Editing a minibinder against a Mycolicibacterium DUF861 protein

The target is a DUF861 domain-containing protein from Mycolicibacterium.

Target sequence: MNSLICMTTLLASANDVTFDLADYDSGNGIPPVKVGIQELEKVNSTTVGVWEVHPGVLVGVPDTEEVFIVISGDATITSAGDAEPIVVGPGSVIRLKVGQETRWDVRETVRKFWVHA

Starting binder: NKNRNYTKKEEEAIERYVKMLRSLPKEEREKLIERMKKGAVDSETIQVKYGLKLSEIIELKKVAIERYEEEQQ

In silico complex, binder last:
Amino acid sequence: MNSLICMTTLLASANDVTFDLADYDSGNGIPPVKVGIQELEKVNSTTVGVWEVHPGVLVGVPDTEEVFIVISGDATITSAGDAEPIVVGPGSVIRLKVGQETRWDVRETVRKFWVHA
Amino acid sequence: NKNRNYTKKEEEAIERYVKMLRSLPKEEREKLIERMKKGAVDSETIQVKYGLKLSEIIELKKVAIERYEEEQQ
């Protein structure tokens, strides 16, 4: 056998990923929301994966640089320092910066494919 | 405080915050430290993947600030 295996890898069908959902607590009297995070692969210093948040409010601060695309869902994102909220849905491509506090108002469960660097 | 032994997950969370602090320009880092002291900086990864509660994370943020500052000396 002159060559071992070197093939294209199917990491996931992103719409079909399942999660062990956990409660995320934003604090400040905001009810917990269900969140799932699944890393799919690491490519050099970059990681990629899928994330899902169920309806409710999530306030958090990114601890890595991130770009994501929304696969499904409906939400409004409000980030510290931005002039206007951003409505996101399937196909929205968003950059989040490390340290930029972000509020999600989730109307329909959002699933996103993310890239962290 | 400094003498407390932390679990593996707690140490990973602390290191994640320290890495976050290292990654920022000085002005942004100083603003982030002030927010962390007030308890305003929450990480989805730490709660969701590491299974740490918000009340546990508050102390870990303070530890991360101390470790970062000690590295600068």

Every structure, gain and loss described here is computed rather than measured.

Round 1 is V48W. Binder V48, in helix 3, packs against target Y24, V35 and I37. The variant is likely to bind less avidly than the starting design. It has no reliable modelled placement, perhaps because an indole is too bulky for valine's spot. The start remains the running best.

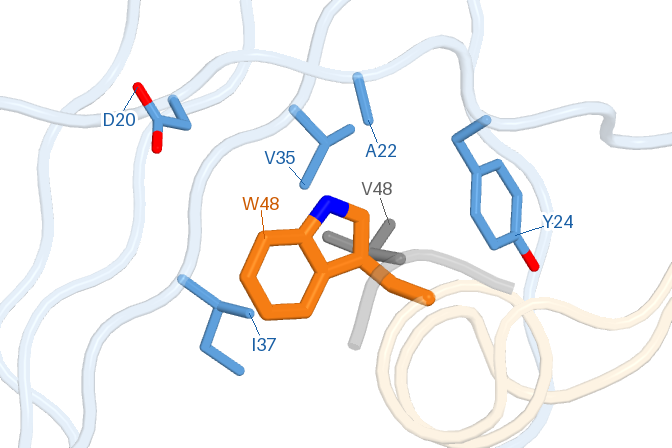
V48W near target Y24, V35 and I37, with the old side chain gray, the new one orange and target residues blue. The close-ups each come from a single predicted structure, whose polar contacts are dashed; the text goes by what most predictions agree on, which may be fewer bonds.

Round 2 is S43K+Q47R. The binder's loop residue S43 hydrogen-bonds to target D63, while Q47 in helix 3 lies against target Y24 and D25 and hydrogen-bonds to the D25 backbone. Predicted engagement wanes sharply, and no convincing complex emerges. Positive charges near aspartates sound attractive, but either long side chain might disrupt a close polar fit.

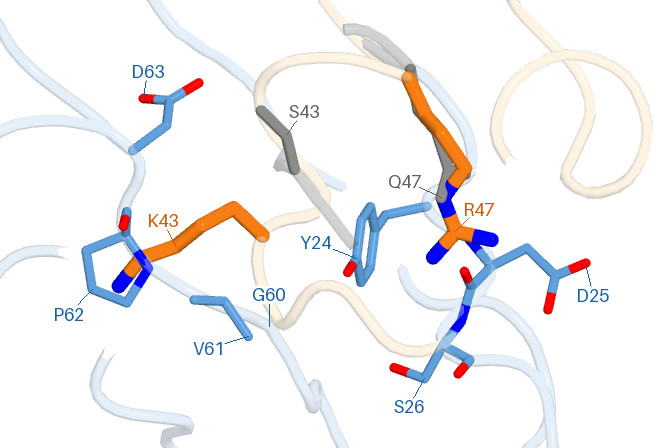
S43K+Q47R laid onto the earlier pose, near target Y24, D25 and D63.

Round 3 is V48E, replacing the valine that meets target Y24, V35 and I37. The computed consequence for complex formation is a large loss. The binder's position becomes uncertain, plausibly because burying a carboxylate against nonpolar side chains is costly.

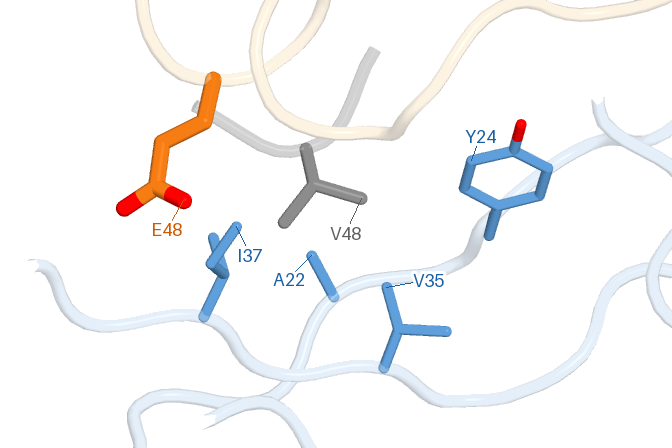
V48E near target Y24, V35 and I37.

Round 4 is R35S+Q47R. Binder R35, in helix 2, hydrogen-bonds to the backbone of target G99, and Q47 to that of target D25. I'd sum up the prediction as much worse. No dependable pose remains. Serine probably cannot reach G99, but with Q47R also present the blame can't be assigned.

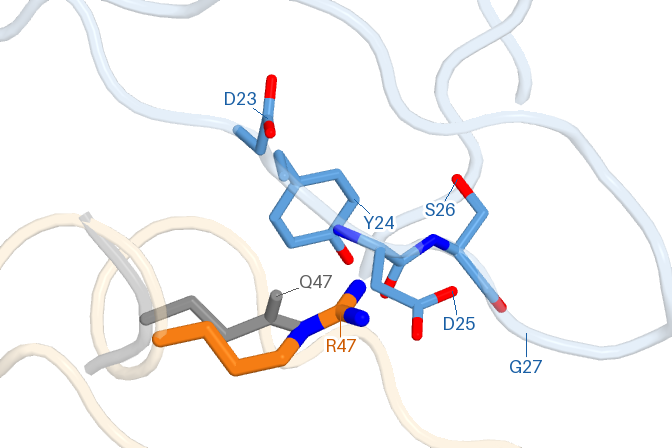
Q47R laid onto the earlier pose, near target Y24 and D25.

Round 5 is L24Y+Q47W. The binder's loop residue L24 touches target V98, and Q47 rests on target Y24 and D25. This variant is likely to bind far less avidly than the running best. The model cannot place it with confidence, and either larger aromatic could be crowding the interface.

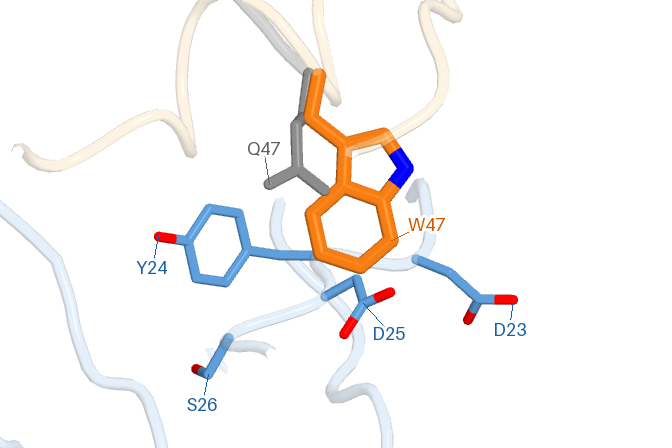
Q47W laid onto the earlier pose, near target Y24 and D25.

Round 6 is M20P+D42E. Binder M20, in helix 1, contacts target V61, D63 and V98, while loop residue D42 shares a backbone hydrogen bond with target V61. Modelled engagement falls steeply, leaving no trustworthy pose. I suspect the helix-breaking proline, though neither edit is tested alone.

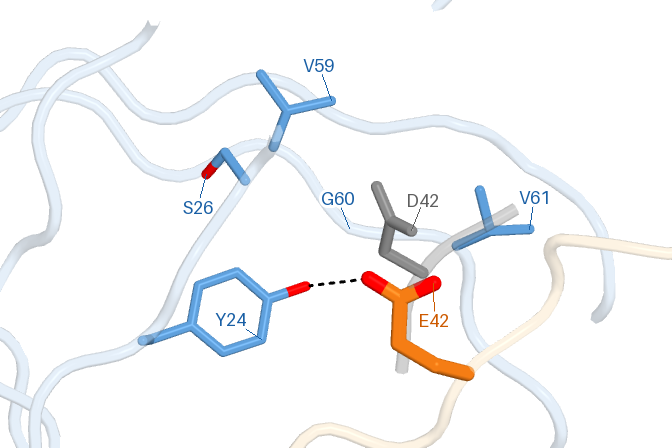
D42E near target Y24, G60 and V61.

Round 7 is D42V+T45Y. Binder D42 has that backbone bond to target V61, and T45 in helix 3 only grazes target I37 and D63. For complex formation, the prediction is a gain. V42 keeps the backbone bond and adds packing on target Y24, while Y45 reaches target I37, W114 and H116. A salt bridge also appears between binder E28 and target K97. Filling unused space and removing a charge near an acidic surface could both help, so the credit goes to the pair. Both edits carry forward into the new running best.

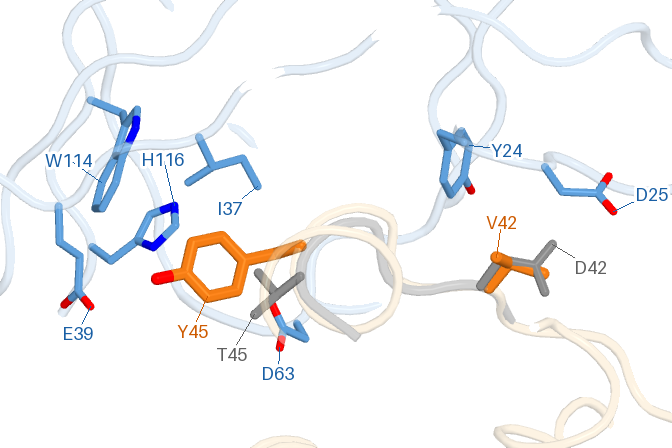
D42V+T45Y near target Y24, I37, W114 and H116.

Round 8 is Q47P, removing the glutamine that lies on target Y24 and bonds to the target's D25 backbone. My short verdict on the prediction is far worse. The complex is no longer well defined. Proline cannot donate that hydrogen bond and may also distort helix 3.

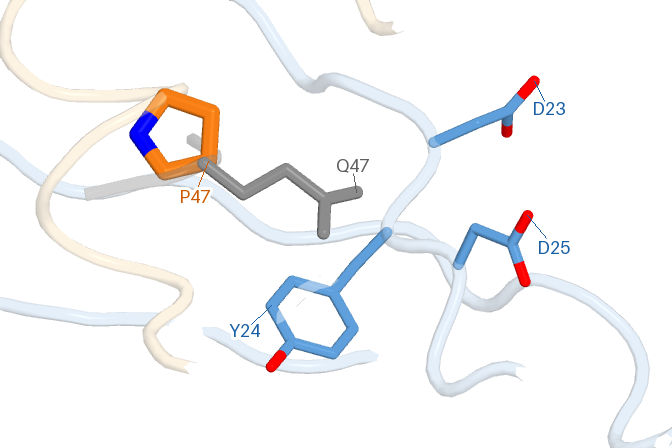
Q47P near target D23, Y24 and D25.

Round 9 is S43D. In the running best, binder S43 sits against target D63. The variant is expected to bind much less avidly. D43 puts a negative charge beside D63, and repulsion probably shifts the binder: its Y45 loses target W114 and H116, and its E28 salt bridge disappears.

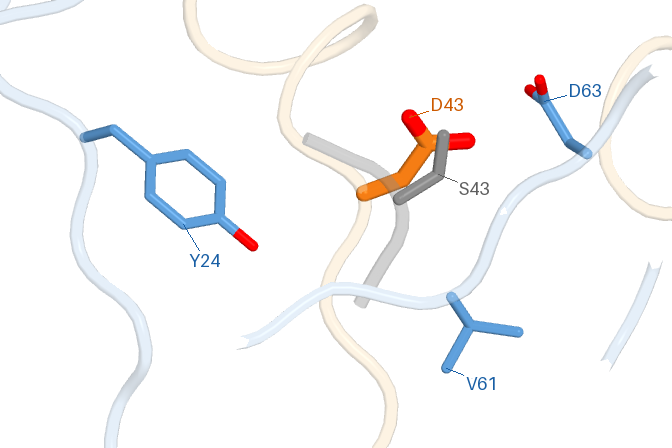
S43D near target V61 and D63.

Round 10 is E44G. Binder E44, in helix 3, packs on target Y24, W51 and L58 and hydrogen-bonds to W51. Computed engagement drops heavily. Glycine merely brushes Y24. The likely costs are a lost acceptor for the indole NH, an empty space and a floppier helix.

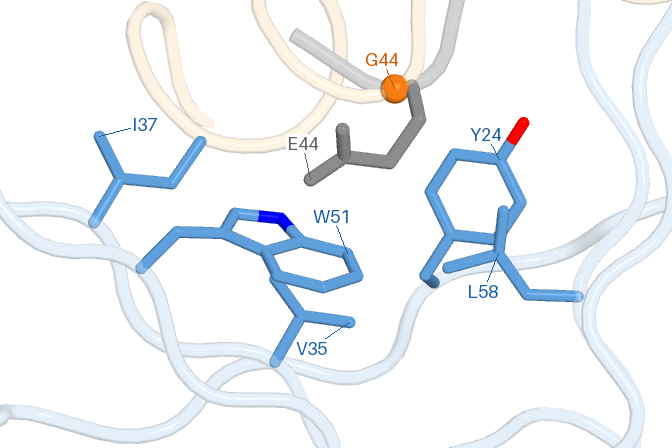
E44G near target Y24, W51 and L58.

Round 11 is V41F, at a binder loop position that touches target V61. The predicted effect on complex formation is a major loss. F41 still touches V61, and the binder's E28 bridge to target K97 goes. The ring may fit awkwardly, but the contacts don't explain so large a drop.

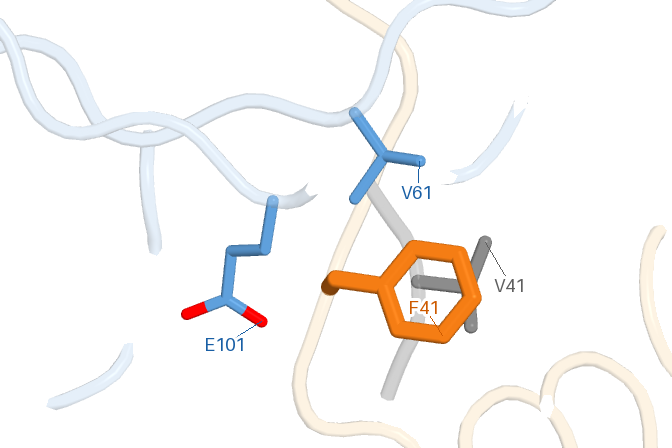
V41F near target V61 and E101.

Round 12 is R16N. Binder R16, in helix 1, forms a salt bridge with target D63. Put briefly, the prediction is much worse, with no credible docked arrangement. Asparagine lacks both the charge and the reach, which suggests the bridge is an important anchor.

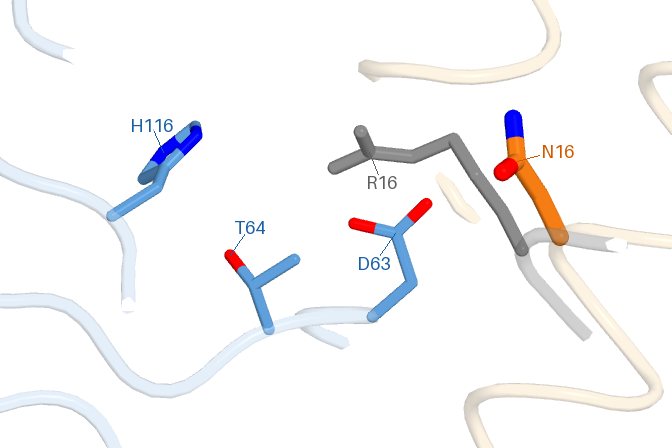
R16N near target D63, T64 and H116.

Round 13 is R16F+E44D, changing the binder residues that pair with target D63 and W51. The variant is likely to bind far less avidly than the running best. Its placement is unresolved. Losing the arginine could be enough, as in round 12, so this says little about D44.

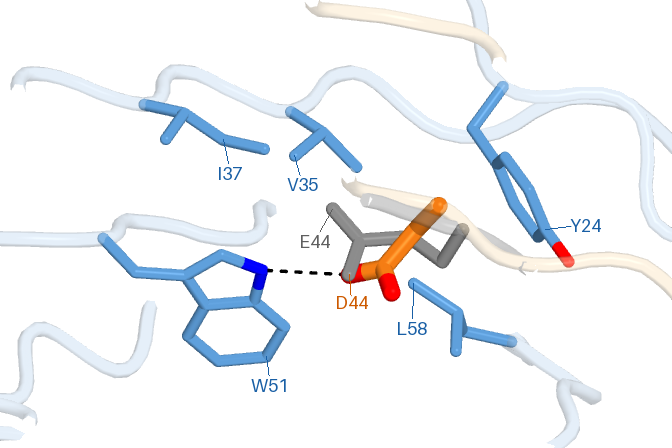
E44D near target Y24, W51 and L58.

Round 14 is Q47F, again replacing the binder glutamine beside target Y24 and D25. Predicted engagement weakens greatly, and the model settles on no firm pose. A ring might pack on tyrosine, but it cannot hydrogen-bond to the D25 backbone. Together with Q47P, this suggests glutamine's amide matters.

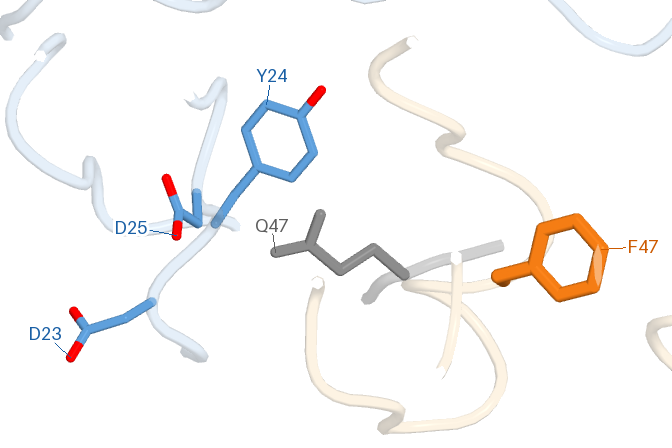
Q47F laid onto the earlier pose, near target Y24 and D25.

Round 15 is V41K+Y45F. Binder V41 touches target V61, and Y45 lies on target I37, W114 and H116. The modelled consequence is a large loss. F45 retains those partners, whereas K41 moves to target V59, and the binder's E28 bridge is gone. Lysine may unsettle the loop, but the missing tyrosine hydroxyl could matter too.

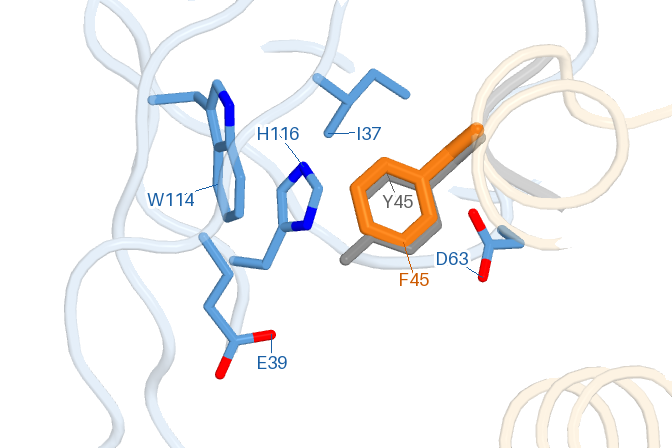
Y45F near target I37, E39, W114 and H116.

Round 16 is V48M, back at the binder valine on target Y24, V35 and I37. I'd call the computed result far worse. M48 trades target I37 for A22. Binder L24 gains contact with target G99, but binder V41 leaves target V61, V42 leaves target Y24, and the E28 bridge breaks. The longer side chain seems to displace the binder, so hydrophobicity alone is apparently insufficient.

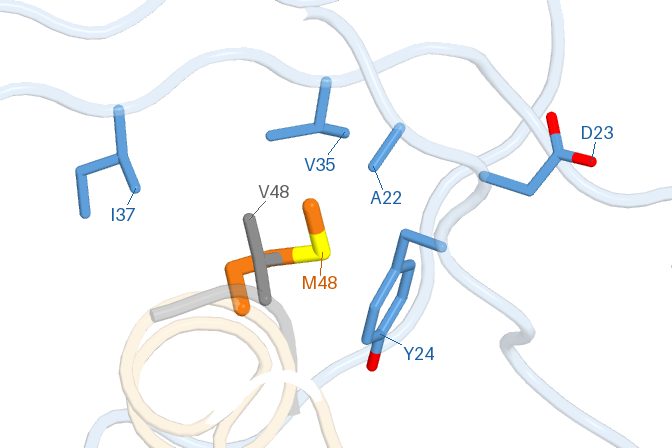
V48M near target A22, Y24, V35 and I37.

Round 17 is S43A+L54Y. Binder S43 touches target D63, and L54 in helix 4 touches target D25. The variant is expected to bind much less avidly than the running best. Its pose is too uncertain to read. The lost hydroxyl, the added bulk or both could be responsible.

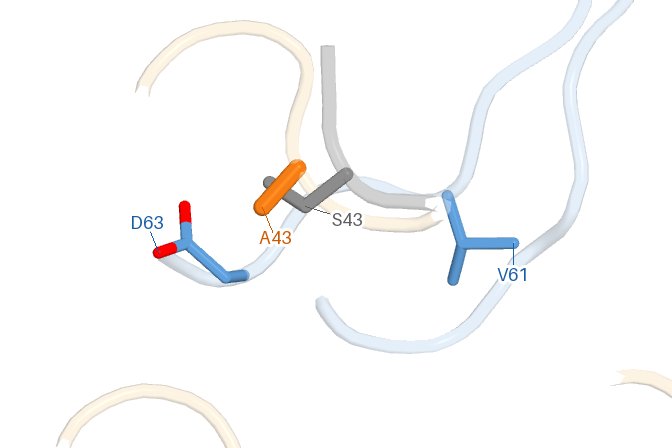
S43A near target V61 and D63.

Round 18 is L32Q+Y45R. Binder L32, in helix 2, skims target G99, while Y45 covers target I37, W114 and H116. Predicted engagement declines steeply. Q32 only grazes target V61 and G99. R45 keeps I37 and H116, adds P62, forms salt bridges with D63 and E66, and hydrogen-bonds to T64 and H116, all on the target. Yet the W114 contact and the binder's E28 bridge vanish. The new polar bonds may not repay the lost aromatic packing, or Q32 may destabilize the binder.

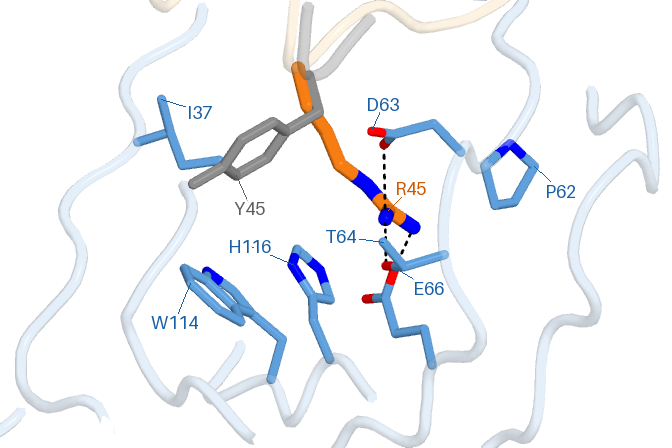
Y45R near target D63, T64, E66, W114 and H116.

Round 19 is E44D alone. Binder E44 contacts target Y24, W51 and L58, with a hydrogen bond to W51. The computed consequence for complex formation is a gain. D44 keeps that bond and the Y24 contact but gives up packing on W51 and L58, and binder V48 loses target Y24. The contacts don't explain the gain, though a shorter side chain may hold the same bond with less strain. The result also points to R16F as the problem in round 13. E44D is kept.

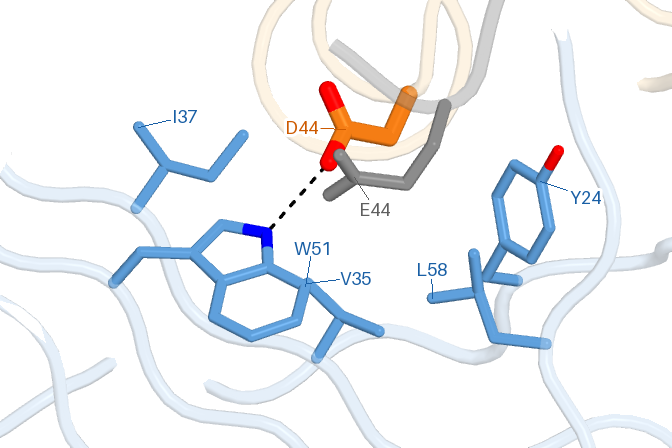
E44D near target Y24, W51 and L58.

The overall best is D42V+E44D+T45Y, with a confidently modelled interface and far better predicted binding than the start.

Final binder: NKNRNYTKKEEEAIERYVKMLRSLPKEEREKLIERMKKGAVVSDYIQVKYGLKLSEIIELKKVAIERYEEEQQ

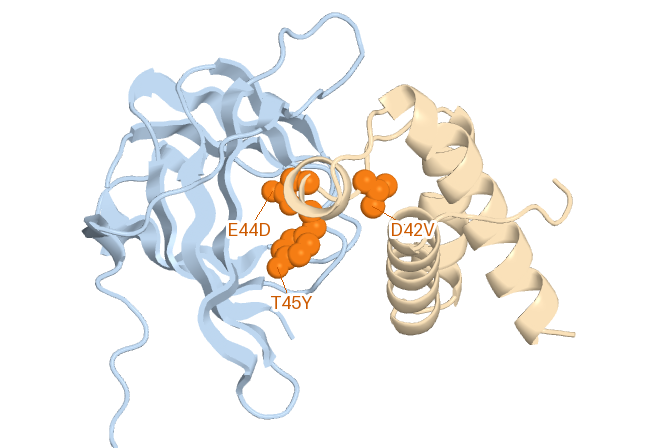
The final complex, with the target pale blue, the binder pale orange and the changed side chains as orange spheres.

The predictions favor a close fit along the binder's loop at 41–43 and helix 3. The loop makes backbone hydrogen bonds to target V61, and does best with valines at 41 and 42 and serine at 43, beside target D63. Position 44 wants a short acceptor for target W51, with aspartate preferred. Tyrosine suits 45, covering target I37, W114 and H116 and, in the final model, hydrogen-bonding to target E39. Keep glutamine at 47 for the target's D25 backbone and a compact valine at 48 for target V35 and I37.

Beyond that stretch, the predictions favor binder R16 paired with target D63. Binder M20 and L24 pack on target V98, and binder R35 reaches target G99 and E101, though these positions are never edited alone. Avoid extra bulk at 41 or 48, negative charge at 43 or 48, glycine at 44 and proline in the contact helices. Nor do added salt bridges guarantee a predicted gain, even against this acidic surface.